Scientist: One leucine, on a strand of Protein yippee-like from Micromonas, meets both of the first two helices of an 87-residue minibinder.
The target sequence is: MPPHVGRESAANPQPLRGLERPVMSSPSASSKLTGNRIYSCSFCRNHNAYHDDIISKAFQGRHGRAFLFNDVCNITLGGKEDRLLMTGLHTVRDVFCASCSSLLGWKYDFAYEQSQKYKEGKFIVEKAMVLHEGGW
The starting binder is: LEERVRRVARRIVSAARVGPAAKTEEARARIIAKLADIVVRVVANQDPEFRRRATPEQLAELRRRAAELLRERLERNGWEVVLDGAQ

Here is the predicted structure of the unmutated complex.
Amino acid sequence: MPPHVGRESAANPQPLRGLERPVMSSPSASSKLTGNRIYSCSFCRNHNAYHDDIISKAFQGRHGRAFLFNDVCNITLGGKEDRLLMTGLHTVRDVFCASCSSLLGWKYDFAYEQSQKYKEGKFIVEKAMVLHEGGW
Amino acid sequence: LEERVRRVARRIVSAARVGPAAKTEEARARIIAKLADIVVRVVANQDPEFRRRATPEQLAELRRRAAELLRERLERNGWEVVLDGAQ
Repeated sequence: MPPHVGRESAANPQPLRGLERPVMSSPSASSKLTGNRIYSCSFCRNHNAYHDDIISKAFQGRHGRAFLFNDVCNITLGGKEDRLLMTGLHTVRDVFCASCSSLLGWKYDFAYEQSQKYKEGKFIVEKAMVLHEGGW
Repeated sequence: LEERVRRVARRIVSAARVGPAAKTEEARARIIAKLADIVVRVVANQDPEFRRRATPEQLAELRRRAAELLRERLERNGWEVVLDGAQ
């Protein structure tokens, strides 16, 4: 199964996200992120998301606090499944780190509740599954 | 409408997180109330004309019917449904 980040990100002309490039001393990743405030996989340090892509920090996942992201990278997607969440019925796919296959969260493919439609196409990442890369 | 409600109720129960069976009527009623609200919303969203035109009384009747169908299913199939805290 190919990584998700591919073609949806291909039209992004944005260069660096910050003034200072991150130190790249240790990550073993398929695509390294540049710029400030990167989240990395807590298991393998692969780069998975920018802090600036957070839509909300006020989500609850299955293992504690979770962040809703507009986009993530260096991940693979599981199969579609219906899941009855606290906020209603959704169709989701699990999100795995592309490097180590750790489960990071899920992608909302469809929300059956009108009030929840803003989540469609967005990603939940469990806070416990990621680190602030570089300690920020 | 009746067959759609039955289908959605079945789908909702199947999508719910599996956990320890509810034992008290208080716990079972909470599960039914929550699931019935969800069934009504899914049914209404599948039919935009119904959603636009339904009166509060029609929605309340739909919710009562959903609750009945959900209870029948859980009594037959077991109460191993828990309300998921994930958003």
How do they fit together?

Colleague: All structures and binding outcomes here are computational estimates, and none has been measured. That leucine is target L84, touched by binder I12 and I38. Nearby, the binder's helices reach target D82, Y112 and E113, while its tail lies along target M86.

Scientist: What does R11V/A15V/R41N do?

Colleague: It ranks far worse, with no reliable pose. In the starting binder, R11 and R41 on the first two helices form salt bridges with target D82 and E113, while A15 lies against target D82 and R83. Lost charge pairs or crowding could be responsible.

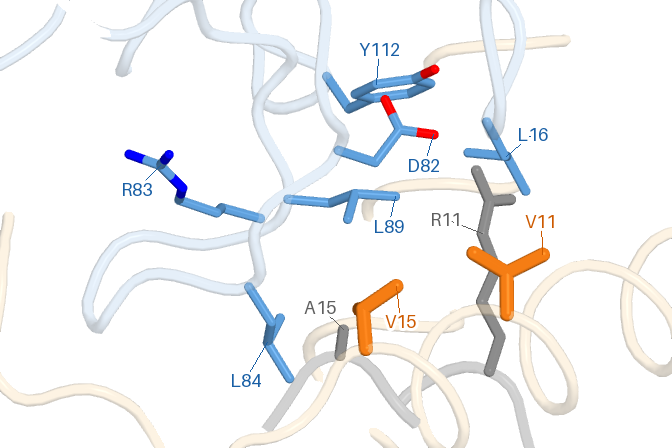
A15V and R11V near target D82, R83, L84 and Y112, with old side chains gray, new ones orange and target residues blue. Only one of the repeated predictions is pictured each time, with dashes for its possible hydrogen bonds; the discussion ignores those that don't recur across predictions.

Scientist: And N45G, in the second helix?

Colleague: That is predicted to be helpful, and it becomes the parent sequence for further mutations. Binder N45 hydrogen-bonds to the backbone of target Y112, whereas glycine bonds through its own backbone to target Q114. Binder A16 also gains contact with target L84, so removing the side chain may let the binder settle closer.

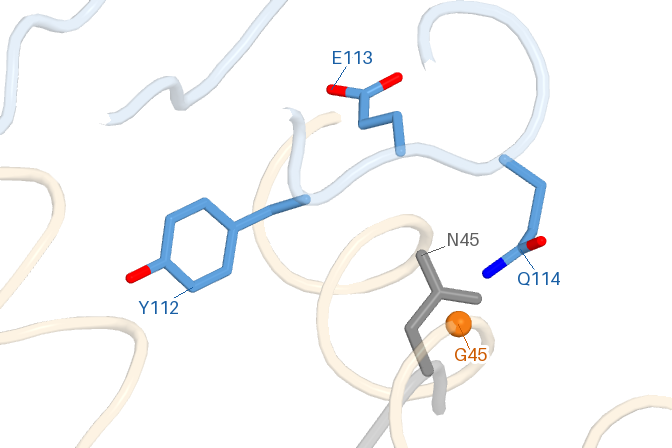
N45G beside target Y112, E113 and Q114.

Scientist: How about I12V/S14R/G85E?

Colleague: This candidate ranks better, and all three mutations carry forward. In the first helix, V12 keeps isoleucine's contact with target L84. Binder position 14 has no consistent partner either way, and tail position 85 still only grazes target Q60 and M86. Binder V42 gains contact with target L89, but no single mutation can take the credit.

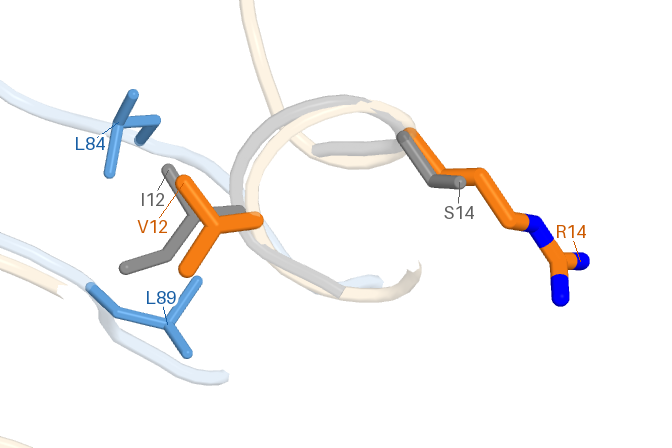
I12V and S14R with target L84 and L89.

Scientist: What happens with R11N/A86P?

Colleague: A large predicted loss, leaving no dependable pose. Binder R11 normally contacts target D82 and Y112. In the tail, A86 rests against target G61 and W106 and shares a backbone hydrogen bond with target M86. Proline lacks a backbone NH and could upset that pairing, though either mutation may contribute.

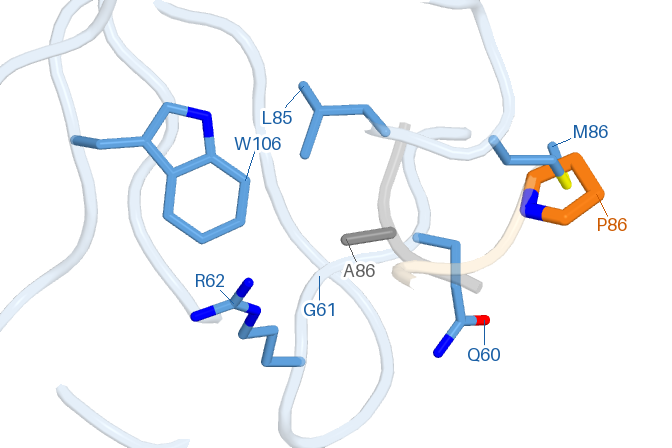
A86P laid onto the earlier pose, near target G61, M86 and W106.

Scientist: And R11E/E85D/A86P?

Colleague: It too ranks far worse and cannot be placed confidently. Besides repeating the proline, it puts a negative charge where binder R11 pairs with target D82, suggesting repulsion. Binder E85 has little contact to lose.

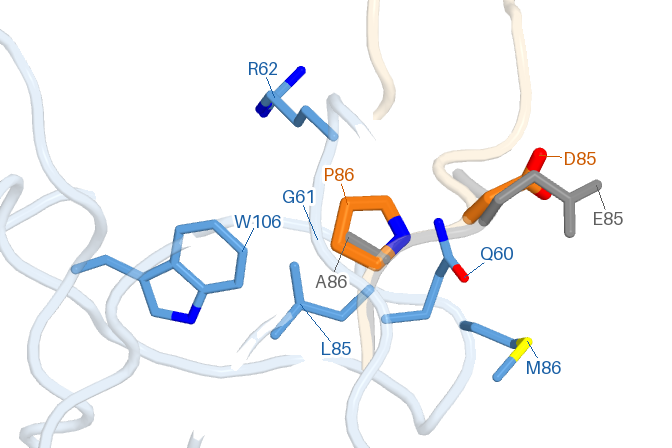
A86P and E85D near target Q60, G61, M86 and W106.

Scientist: What about A15S/D84K?

Colleague: That is expected to reduce affinity sharply. Binder S15 keeps alanine's contacts, but the tail's D84 gives up its salt bridge to target R62 and its backbone bond to target M86. The lysine lands near target R83, positive against positive, and binder V12 and A16 leave target L84. Charge reversal is a plausible cause, though it isn't isolated.

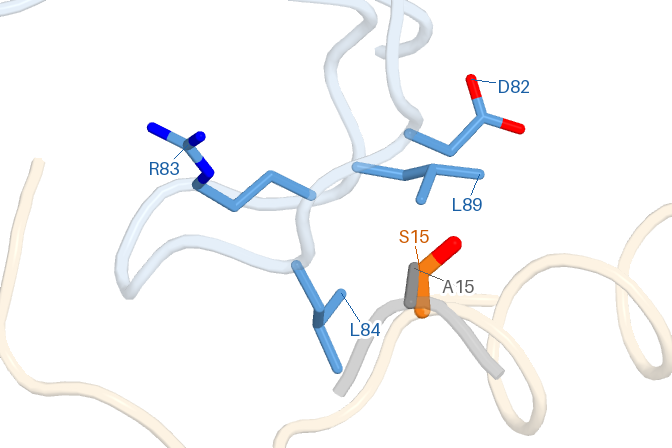
A15S beside target D82, R83 and L84.

Scientist: How does R11L/A21P fare?

Colleague: It is a predicted gain and becomes the parent sequence. Binder L11 gives up arginine's salt bridge to target D82 and hydrogen bond to Y112, but nestles against both and adds target L89. So that bridge is dispensable, and nonpolar packing seems to suit the spot. Binder position 21 remains without a regular partner, though proline might help by stiffening its loop.

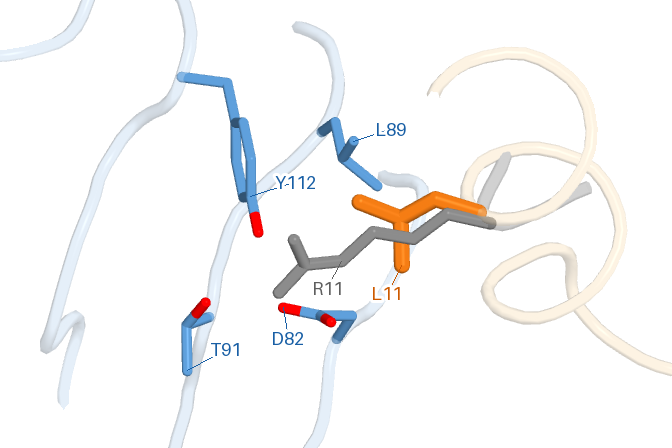
R11L among target D82, L89 and Y112.

Scientist: What does A86G do?

Colleague: It is predicted to be harmful. The backbone bond to target M86 survives, but the contacts with target G61 and W106 vanish. Alanine's methyl group apparently fills a useful space.

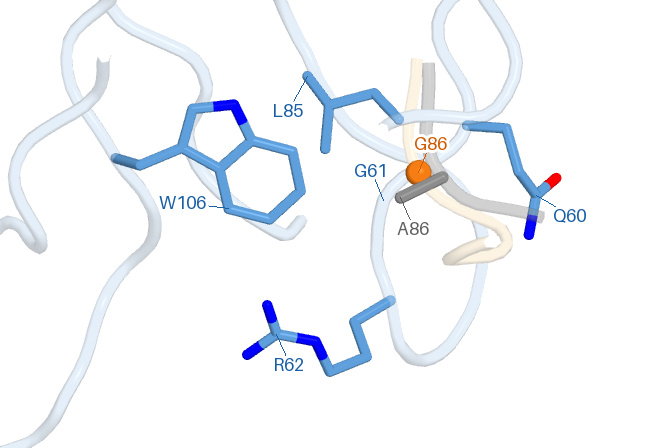
A86G near target G61 and W106.

Scientist: And A44L/L62A/D84A?

Colleague: This ranks worse. The binder's helical positions 44 and 62 have no lasting target contact before or after. Replacing binder D84 removes the bridge to target R62 and the backbone bond to M86. That may outweigh new contacts from binder V42 and Q46, although effects on the fold are also possible.

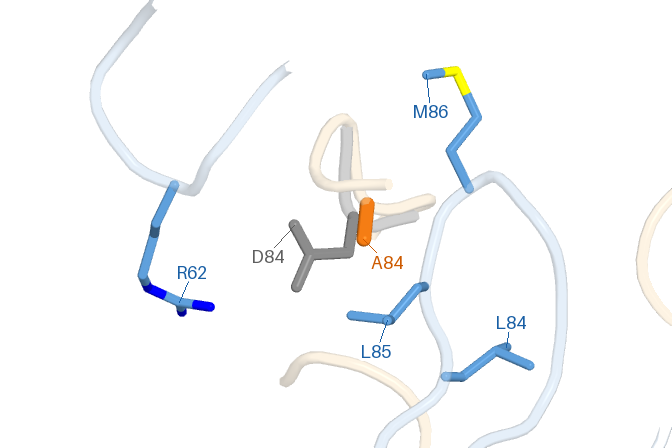
D84A near target R62, L84, L85 and M86.

Scientist: What about D84A/A86G?

Colleague: A predicted loss. Binder A84 now touches target R83 and pairs its backbone with target L84 instead of M86. The bridge to target R62 disappears, as does binder A86's packing on G61 and W106. The glycine alone ranks worse, so the alanine's share is unclear.

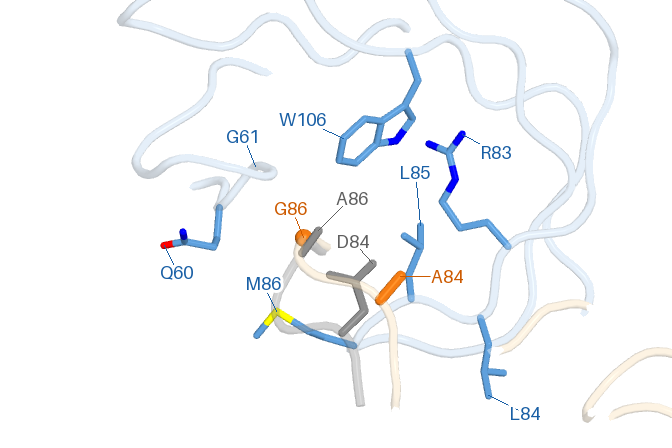
A86G and D84A near target G61, R83, L84, M86 and W106.

Scientist: And R17Q/Q46L/E85R?

Colleague: The combination is expected to reduce affinity. Binder loop residue R17 lies against target R62 despite their like charges, and glutamine loses that contact. Binder L46 touches target Y112 more fully than glutamine does, while binder R85 brushes target R62, possibly adding repulsion. The contacts don't settle the cause.

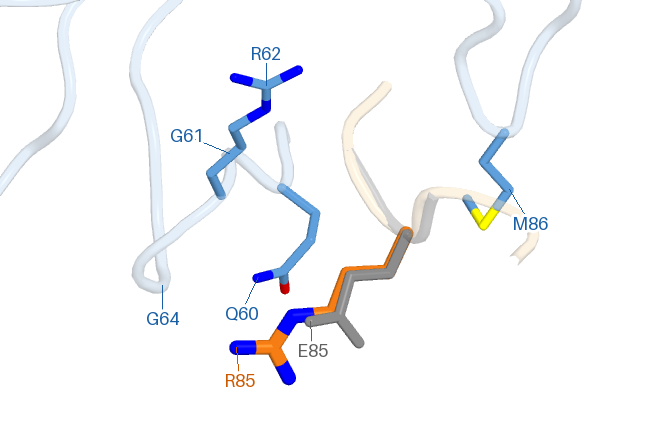
E85R near target Q60, G61, R62 and M86.

Scientist: How does V18S/A86G compare?

Colleague: It ranks worse. Binder loop position 18 has no stable partner as either residue. The tail gains contacts with target L84 and L85, but glycine again forfeits target G61 and W106, consistent with its effect alone.

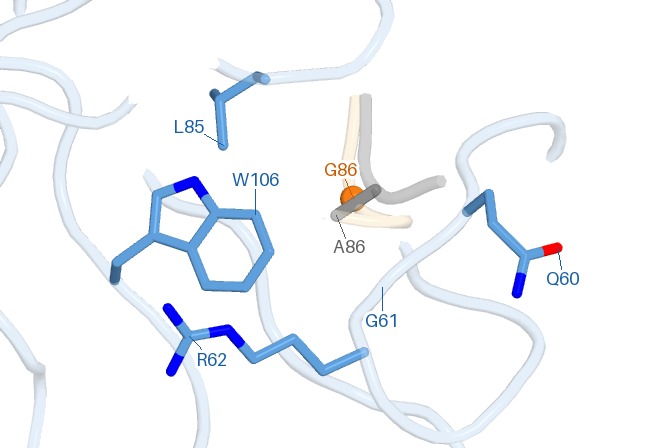
A86G beside target Q60, G61 and W106.

Scientist: What about A16E, just after the first helix?

Colleague: It is predicted to be very harmful. Binder A16 sits against target L84, and glutamate loses that contact. The pose shifts, separating binder L11 from target Y112 and binder R41 from target E113. A larger, charged side chain probably cannot fit against that leucine.

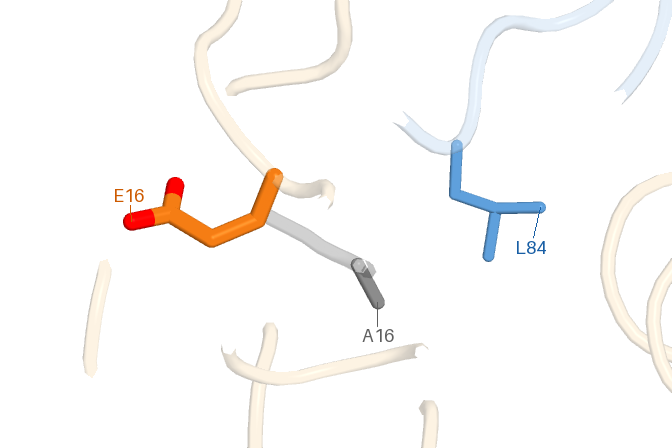
A16E with target L84.

Scientist: And L11E/A15K/A16P?

Colleague: A large predicted loss, with no trustworthy pose. In the parent sequence, these residues cover target D82, R83, L84, L89 and Y112. Glutamate could repel target D82, lysine could crowd or repel R83, and proline could distort the backbone beside L84.

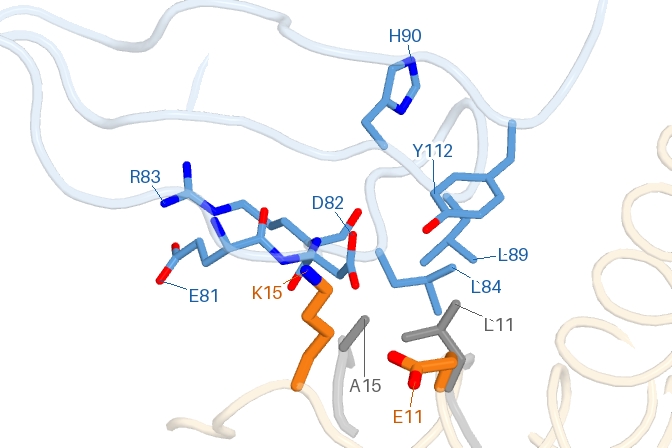
A15K and L11E laid onto the earlier pose, near target D82, R83, L84, L89 and Y112.

Scientist: What does L69I/E80R do?

Colleague: It is predicted to be harmless, ranking about level with the parent sequence, which stays. Neither binder position, in the fourth helix or the following loop, engages the target steadily before or after.

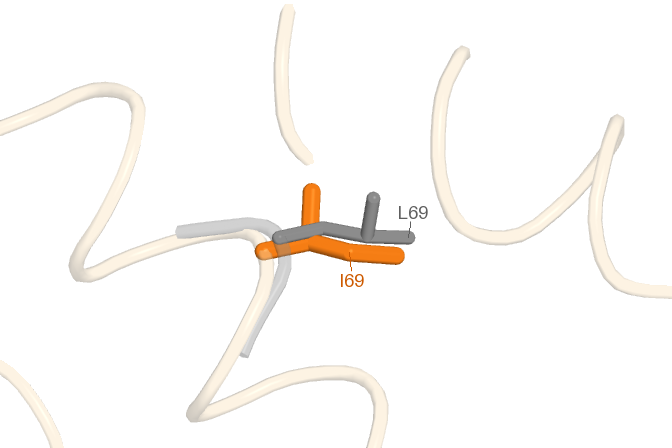
L69I, with no target residue close enough to draw.

Scientist: And L11M/R17F/Q87M?

Colleague: That ranks far worse, and the pose moves. Binder M11 retains only target L89, and binder F17 loses target R62. The terminal Q87 normally contacts target F59, Q60, M86 and T87, hydrogen-bonding to Q60 and, through its backbone, to T87, Y108 and K119. Methionine touches only target A58. Losing that network probably matters, but the mutations aren't separated.

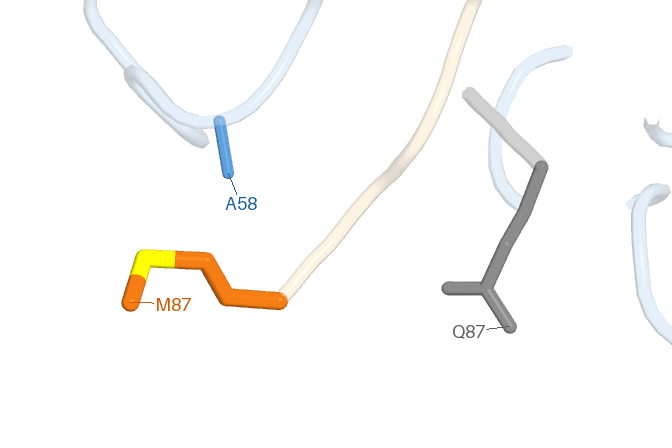
Q87M near target A58, with the old binder laid onto the new pose.

Scientist: Which design comes out best overall?

Colleague: The one carrying R11L/I12V/S14R/A21P/N45G/G85E. It ranks far better than the start, with a confidently predicted interface.
Its sequence is: LEERVRRVARLVVRAARVGPPAKTEEARARIIAKLADIVVRVVAGQDPEFRRRATPEQLAELRRRAAELLRERLERNGWEVVLDEAQ

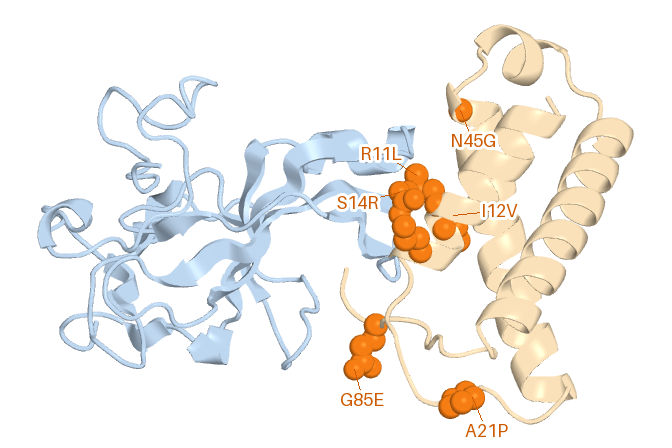
The whole final complex, with the target pale blue, the binder pale orange and side chains that differ from the start as orange spheres.

Scientist: So what does this target want from a binder?

Colleague: The predictions favor nonpolar cover for target L84, L89 and Y112, supplied by binder L11, V12, A16, I38 and V42. They favor small residues at binder 15 and 16, with A15's backbone bonded to target L84, and glycine at 45. The best design also keeps two salt bridges, binder R41 to target E113 and binder D84 to target R62, though neither is tested alone. In the tail, binder A86 supplies a methyl group against target W106, and Q87 a network of hydrogen bonds.

The clearest things to avoid are glutamate at binder 16 and glycine at 86. With evidence only from combinations, the predictions also disfavor glutamate at 11, proline at 86, and replacing binder D84 or Q87.